# Shaping a nanobody against a fungal YCII-related protein

Our target is a YCII-related domain-containing protein from Ascomycota, possibly a single domain of it.

Target sequence: MSNEFLCILPDKPDAQAKRLEVRSKHLEGVKPLVEAGKVVVGGAMLNAHPSEGETPSFKGSMLIVLGEKEEDAWEVIRNDIYTKSGVWDLNAAQVIPFKSAVRVGA

Starting nanobody: QVQLQESGGGLVQAGGSLRLSCAASGSSIRNLPAGWYRQAPGKQREFVAISHGGQPVYAGSVKGRFTISRDNAKNTVYLQMNSLEPEDTAVYYCNVQRGITDYWGQGTQVTVSA

The predicted pose of the binder on its target:
Amino acid sequence: MSNEFLCILPDKPDAQAKRLEVRSKHLEGVKPLVEAGKVVVGGAMLNAHPSEGETPSFKGSMLIVLGEKEEDAWEVIRNDIYTKSGVWDLNAAQVIPFKSAVRVGA
Amino acid sequence: QVQLQESGGGLVQAGGSLRLSCAASGSSIRNLPAGWYRQAPGKQREFVAISHGGQPVYAGSVKGRFTISRDNAKNTVYLQMNSLEPEDTAVYYCNVQRGITDYWGQGTQVTVSA
């Protein structure tokens, strides 16, 4: 009984430097969740697609988290280094019940 | 996939300079976050600097003294370290990030004598 939850996780203003600084710790935390099947899609939301060699401008993150209830997704979000270090703006975050129709590997 | 080779470490007196290089092979690192971490004996690995598309971010303890740069034609990331202090003594590791994977080099020793 696993449900999908779409997590829209805007960054706080001026968070881009901190996002880059702690990203390795974020990856370390997310990798076991991906391996366990808890996080099934993840990526960065952008303000625009960058040209070659240009620094991306980040809007935030997106995840699809599996769980029984919405709080299971919020728990993943709250425990992430991006929450703890002040990258994500949880006041603006959304967790939305979701049903995938198509997923193709990146 | 991505293989990283650091060079440029060594022994230097306080106030001196070193330039570290990290040559990547296997794939282009042009559009990937790439940077440097360091580990002193008995301490955890700590962030030094990272660059993504030319935007640098530095740890507070090295800001103004260290400069990260890239040469995309050579698939190489550099760390220019100026005004070195004994507290900068550590093994310096290159890091490149692709997707959810970190790639690490073998490390290069930097020793700063008083």
């Amino acid at each position: 009984m696993s449900n999908e939850f779409l997590c829209i996780l805007p960054d706080k203003p001026d968070a881009q430097a901190k996002r880059l600084e702690v990203r390795s710790k974020h990856l370390e935390g997310v990798k076991p969740l991906v391996e366990a099947g808890k996080v099934v899609v993840g990526g960065a939301m952008l303000n625009a697609h960058p040209s070659e060699g240009e620094t991306p401008s980040f809007k935030g993150s997106m995840l699809i988290v599996l769980g029984e209830k919405e709080e299971d997704a919020w728990e993943v979000i709250r425990n992430d280094i991006y929450t703890k270090s002040g990258v994500w703006d949880l006041n603006a975050a959304q967790v939305i019940p979701f049903k995938s129709a198509v997923r193709v590997g990146a | 996939q991505v293989q990283l080779q650091e060079s440029g470490g060594g022994l230097v007196q306080a106030g001196g300079s070193l330039r570290l290089s990290c040559a990547a092979s296997g794939s282009s690192i042009r559009n990937l976050p790439a940077g440097w971490y360091r580990q002193a004996p008995g301490k955890q690995r700590e962030f030094v600097a990272i660059s993504h598309g030319g935007q640098p971010v530095y740890a507070g303890s090295v800001k103004g003294r260290f400069t990260i740069s890239r040469d995309n034609a050579k698939n190489t990331v550099y760390l220019q370290m100026n005004s070195l202090e004994p507290e900068d003594t550590a093994v310096y590791y290159c890091n490149v990030q692709r997707g959810i994977t970190d790639y690490w080099g073998q490390g290069t020793q930097v020793t700063v004598s008083a």

The site has two parts: a helical stretch from Gln16 to Val34, and a loop from Ser51 to Phe58. Numbering is sequential along each chain, without an antibody scheme. Every structure and effect you'll meet is computed, with predicted complexes judged at their interface and nothing measured.

## His52Tyr

We begin in the nanobody's CDR2 with His52Tyr, and the modelled interaction gets weaker. Histidine rests against target Leu20 and Pro56. Tyrosine also reaches Phe58, but hydrogen bonds from binder positions 52, 53 and 55 disappear, suggesting that the larger ring displaces its own loop.

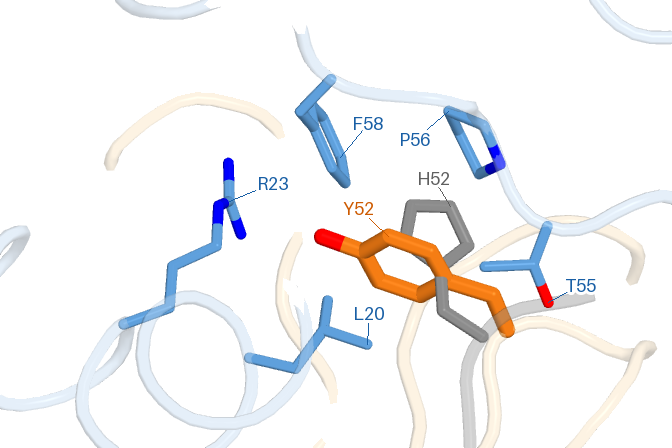
His52Tyr beside target Leu20, Thr55, Pro56 and Phe58, with the old side chain gray, the new one orange and target residues blue. Only one of the repeated predictions is pictured each time, with dashes for its possible hydrogen bonds; a bond that most other predictions lack is treated as absent in the text.

## Gly53Pro

Next door, Gly53Pro is expected to hurt badly. The glycine backbone hydrogen-bonds to target Thr55, whereas the proline design yields no reliable complex. Proline restricts the backbone and lacks an amide hydrogen, and either could matter.

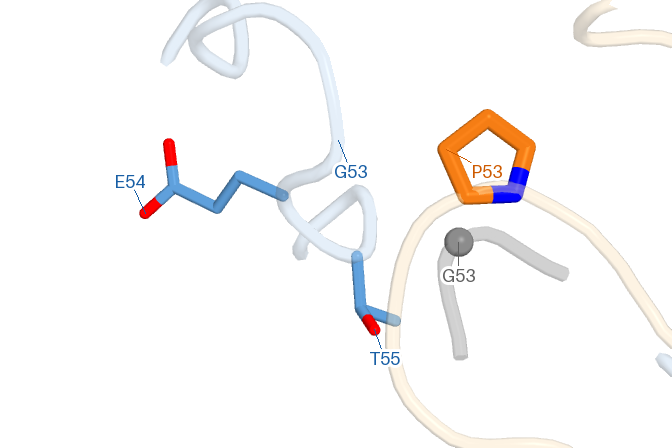
Gly53Pro with target Gly53, Glu54 and Thr55.

## Val57Ile

Val57Ile, also in CDR2, is far inferior by the score. Valine sits against target Ala17 and Leu20. With just one more carbon, the prediction finds no convincing placement, so space may be tight here.

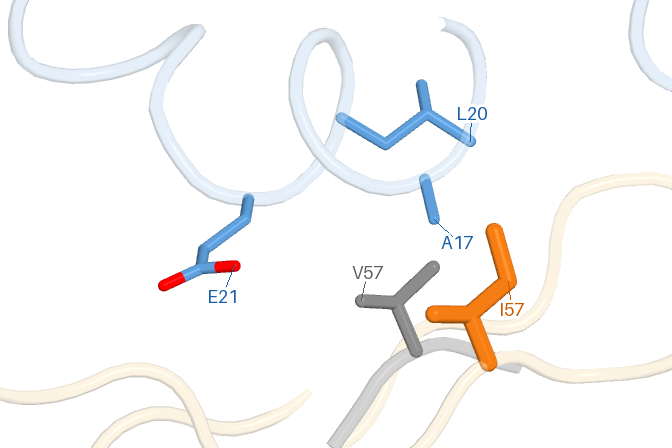
Val57Ile with target Ala17, Leu20 and Glu21.

## Gln55Leu

With Gln55Leu, the modelled interaction gets much stronger. Glutamine hydrogen-bonds to target Gln16. Leucine gives that up to nestle against Gln16, Leu20 and Thr55, keeping its backbone bond to Thr55. Binder Pro33 now meets Leu20, and another backbone bond to Thr55 shifts from binder Gly53 to Gly54.

A nonpolar side chain plausibly suits the greasy surroundings of Leu20. This design becomes the current lead.

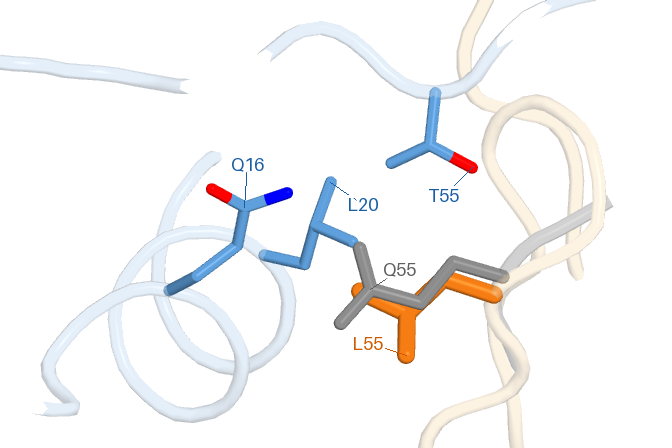
Gln55Leu with target Gln16, Leu20 and Thr55.

## Ile100Lys

Over in CDR3, Ile100Lys is expected to hurt severely. Isoleucine lies against target Lys31 and Val34, and with lysine no dependable pose emerges. Putting a positive charge beside Lys31, in place of a hydrophobic contact, is a likely cause.

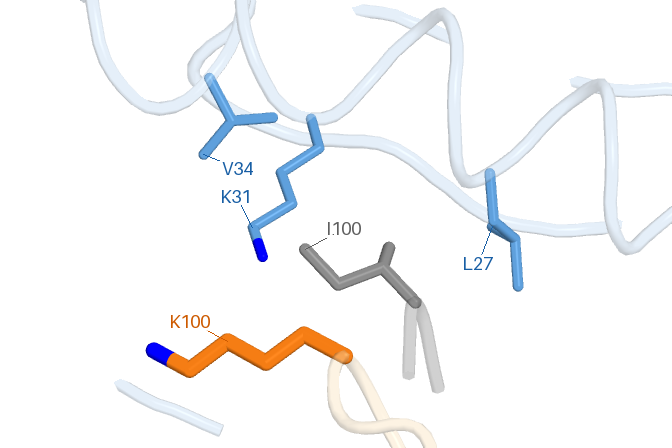
Ile100Lys with target Leu27, Lys31 and Val34.

## Val57Phe

Val57Phe makes the modelled interaction much weaker. The ring keeps valine's partners, target Ala17 and Leu20, and adds Gln16. But binder Pro33, Ile50 and His52 all lose Leu20, as though the extra bulk wedges them away.

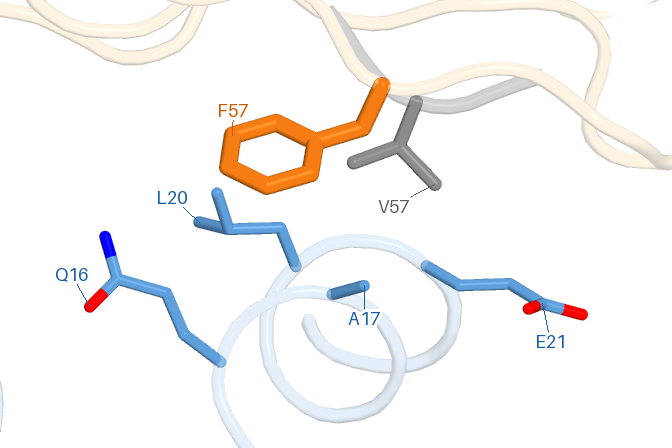
Val57Phe with target Gln16, Ala17, Leu20 and Glu21.

## Val57Trp

By the score, Val57Trp is greatly inferior. Where valine fits against target Ala17 and Leu20, tryptophan leaves the pose uncertain. Every larger replacement we've seen here is consistent with a shortage of room.

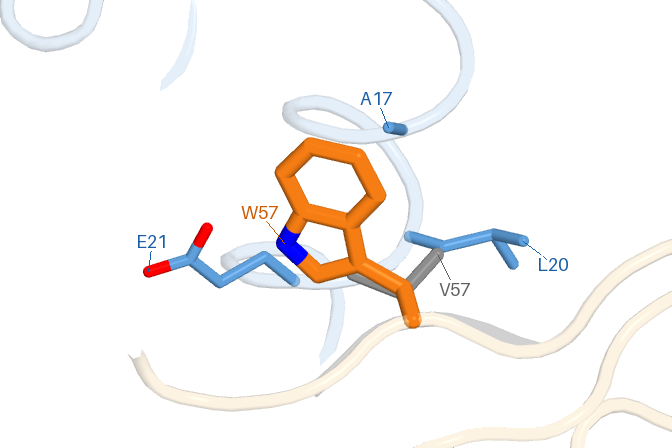
Val57Trp laid onto the earlier design's pose, with target Ala17, Leu20 and Glu21.

## Leu55Glu

Now take Leu55Glu: the modelled interaction weakens sharply. Leucine touches target Gln16, Leu20 and Thr55, while glutamate holds no lasting contact, and binder Pro33 loses Leu20 too. A charge probably prefers water to this partly nonpolar surface.

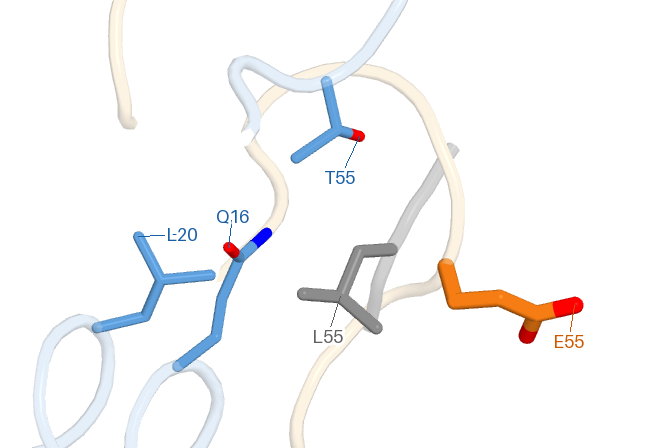
Leu55Glu with target Gln16, Leu20 and Thr55.

## Asn31Trp

In CDR1, Asn31Trp is expected to hurt a great deal. Asparagine hydrogen-bonds to target Glu52 and the backbone of target Gly53. Tryptophan merely leans on those residues, and that packing seems a poor substitute for well-placed polar bonds.

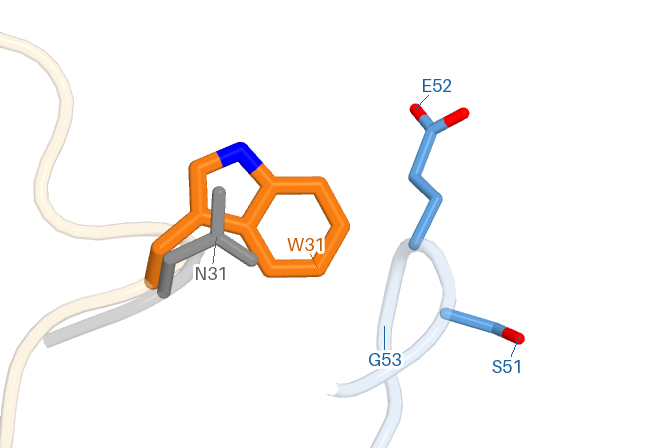
Asn31Trp with target Ser51, Glu52 and Gly53.

## Gly99Asp

Gly99Asp, in CDR3, comes out far inferior by the score. Glycine's backbone bonds to target Arg23, so you might imagine aspartate forming a salt bridge. Instead, no trustworthy complex appears. Perhaps the loop needs a shape that glycine adopts more easily.

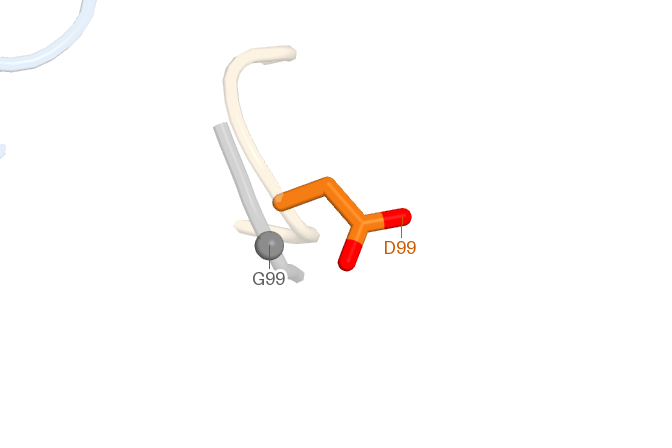
Gly99Asp, with no target residue close enough to be drawn.

## Ile50Met

Ile50Met, in CDR2, leaves the modelled interaction about the same. Both hydrophobic side chains touch target Leu20, though binder Leu55 loses that contact with methionine present. The current lead keeps isoleucine.

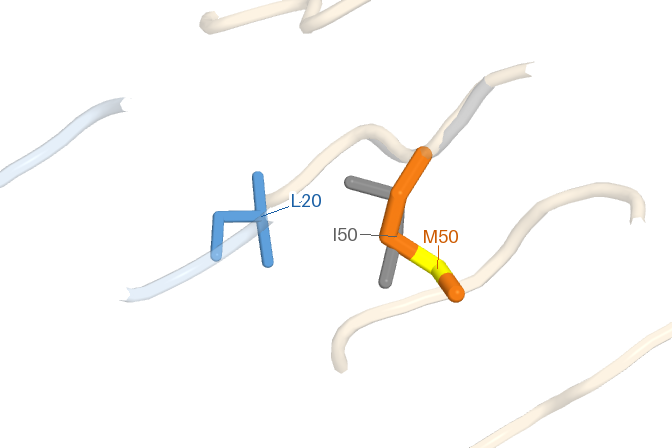
Ile50Met with target Leu20.

## Asp102Gly

With Asp102Gly in CDR3, the modelled interaction gets far weaker. Aspartate packs against target Ser24 and hydrogen-bonds to it; glycine makes no stable contact. Binder Ile100 picks up Val30, but Gln97 loses Arg23 and Pro33 loses Leu20. So aspartate may help position its neighbors, despite lying near the target's negative Glu28.

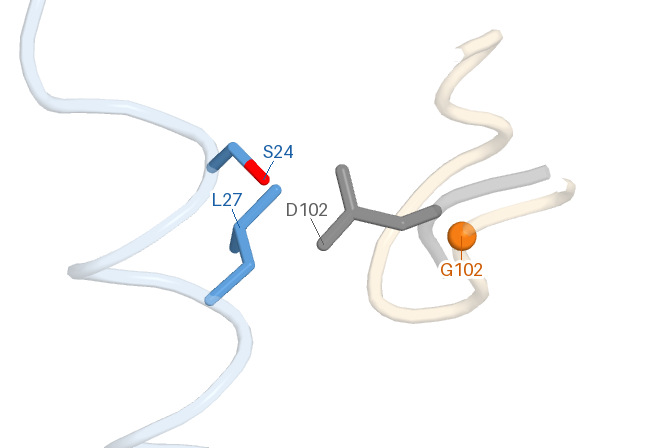
Asp102Gly with target Ser24 and Leu27.

## Gly53Ile

Back in CDR2, Gly53Ile is expected to hurt substantially. Glycine only grazes the target loop, while isoleucine presses against it from Gly53 to Pro56 and gains a backbone bond to Thr55. Meanwhile, binder Asn31 and His52 lose their hydrogen bonds to that loop. As with proline, the turn may simply not accommodate more than glycine.

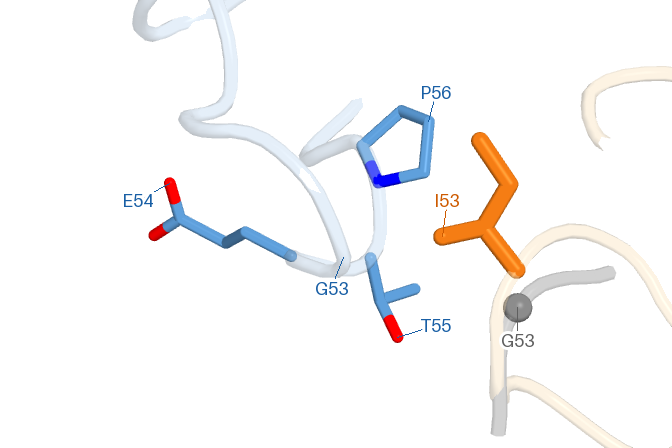
Gly53Ile with target Gly53, Glu54, Thr55 and Pro56.

## Gly54Gln

One residue along, Gly54Gln makes the modelled interaction stronger. Glycine offers only a backbone bond to target Thr55. Glutamine keeps it, and its side chain adds hydrogen bonds to Thr55 and to the target backbone at Gly53 and Thr55.

An amide can both donate and accept, which likely suits this loop's exposed polar groups. The current lead now carries Gln54 and Leu55.

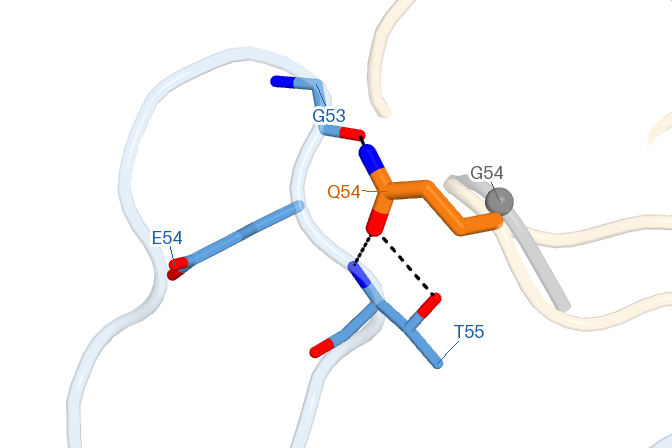
Gly54Gln with target Gly53, Glu54 and Thr55.

## Asn31Tyr

The score puts Asn31Tyr far below the current lead. Tyrosine retains a hydrogen bond to target Glu52, and binder Arg30 gains a salt bridge there. Yet positions 31 and 54 both lose their bonds to the backbone of target Gly53. Tryptophan also loses that bond at position 31, suggesting that asparagine's compact fit matters.

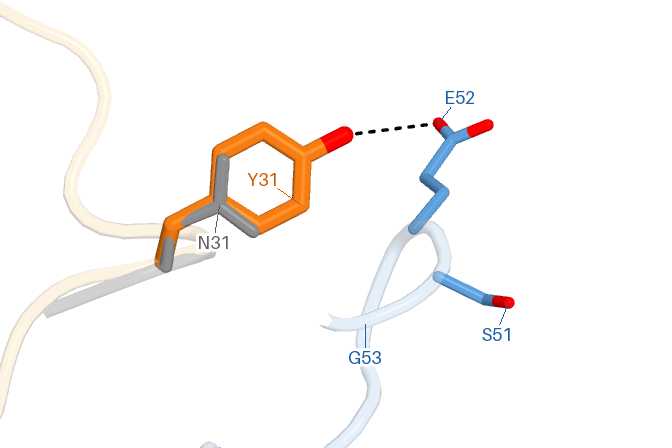
Asn31Tyr with target Ser51, Glu52 and Gly53.

## Ser51Leu

Ser51Leu, in the binder's CDR2, is expected to make little difference. Serine scarcely reaches target Leu20, and leucine finds no consistent partner, so this side chain appears peripheral. Serine stays.

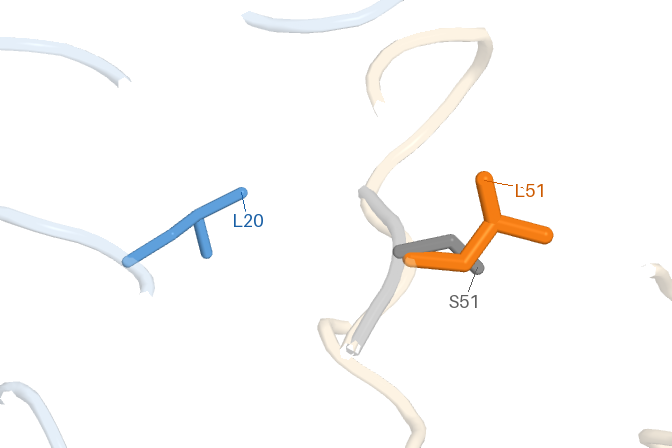
Ser51Leu with target Leu20.

## Leu55Met

Leu55Met is about level by the score. In the current lead, leucine's steady contacts are only with target Thr55. Methionine keeps those and reaches Gln16 and Leu20, without a predicted gain. Either nonpolar side chain seems to serve, and leucine stays.

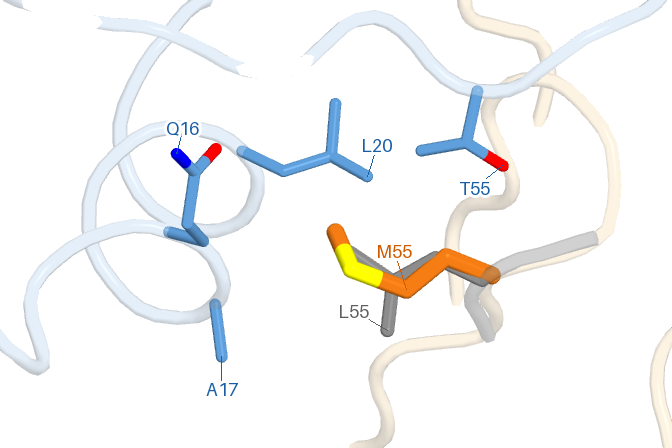
Leu55Met with target Gln16, Ala17, Leu20 and Thr55.

## Gly54Gln and Gln55Leu together

The best design overall carries Gly54Gln and Gln55Leu. It is far superior to the start by the score, and its interface is predicted with confidence.

Final nanobody: QVQLQESGGGLVQAGGSLRLSCAASGSSIRNLPAGWYRQAPGKQREFVAISHGQLPVYAGSVKGRFTISRDNAKNTVYLQMNSLEPEDTAVYYCNVQRGITDYWGQGTQVTVSA

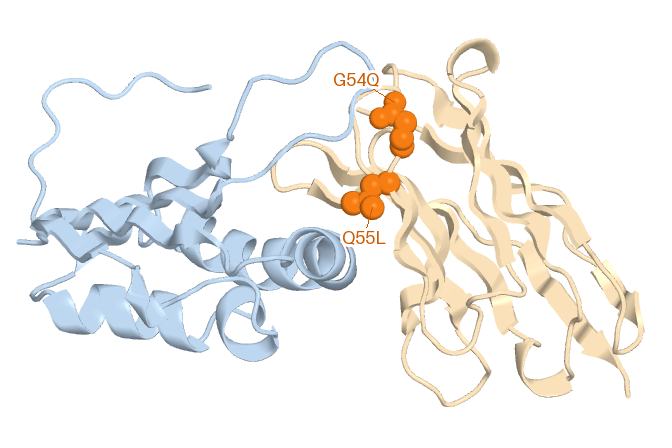
The whole final complex, with the target pale blue, the binder pale orange and the side chains that differ from the start as orange spheres.

So what does this target want? Around its Leu20, the predictions favor closely fitted packing from binder Pro33, Ile50, His52 and Val57, with a nonpolar residue at 55. Methionine is tolerated at 50 or 55. They disfavor anything bigger than valine at 57, tyrosine at 52, and glutamate at 55.

Along the target's loop, they favor hydrogen bonds from the amides of binder Asn31 and Gln54, and from the CDR2 backbone to Thr55. Keep glycine at binder position 53, and avoid large aromatics at 31.

In CDR3, they favor keeping Gly99 and Gln97 at target Arg23, Asp102 at Ser24, and hydrophobic Ile100 against Lys31 and Val34. Avoid adding a charge at 99 or 100, or removing the side chain at 102. Throughout, the predictions favor new contacts that leave the neighboring hydrogen bonds and packing largely intact.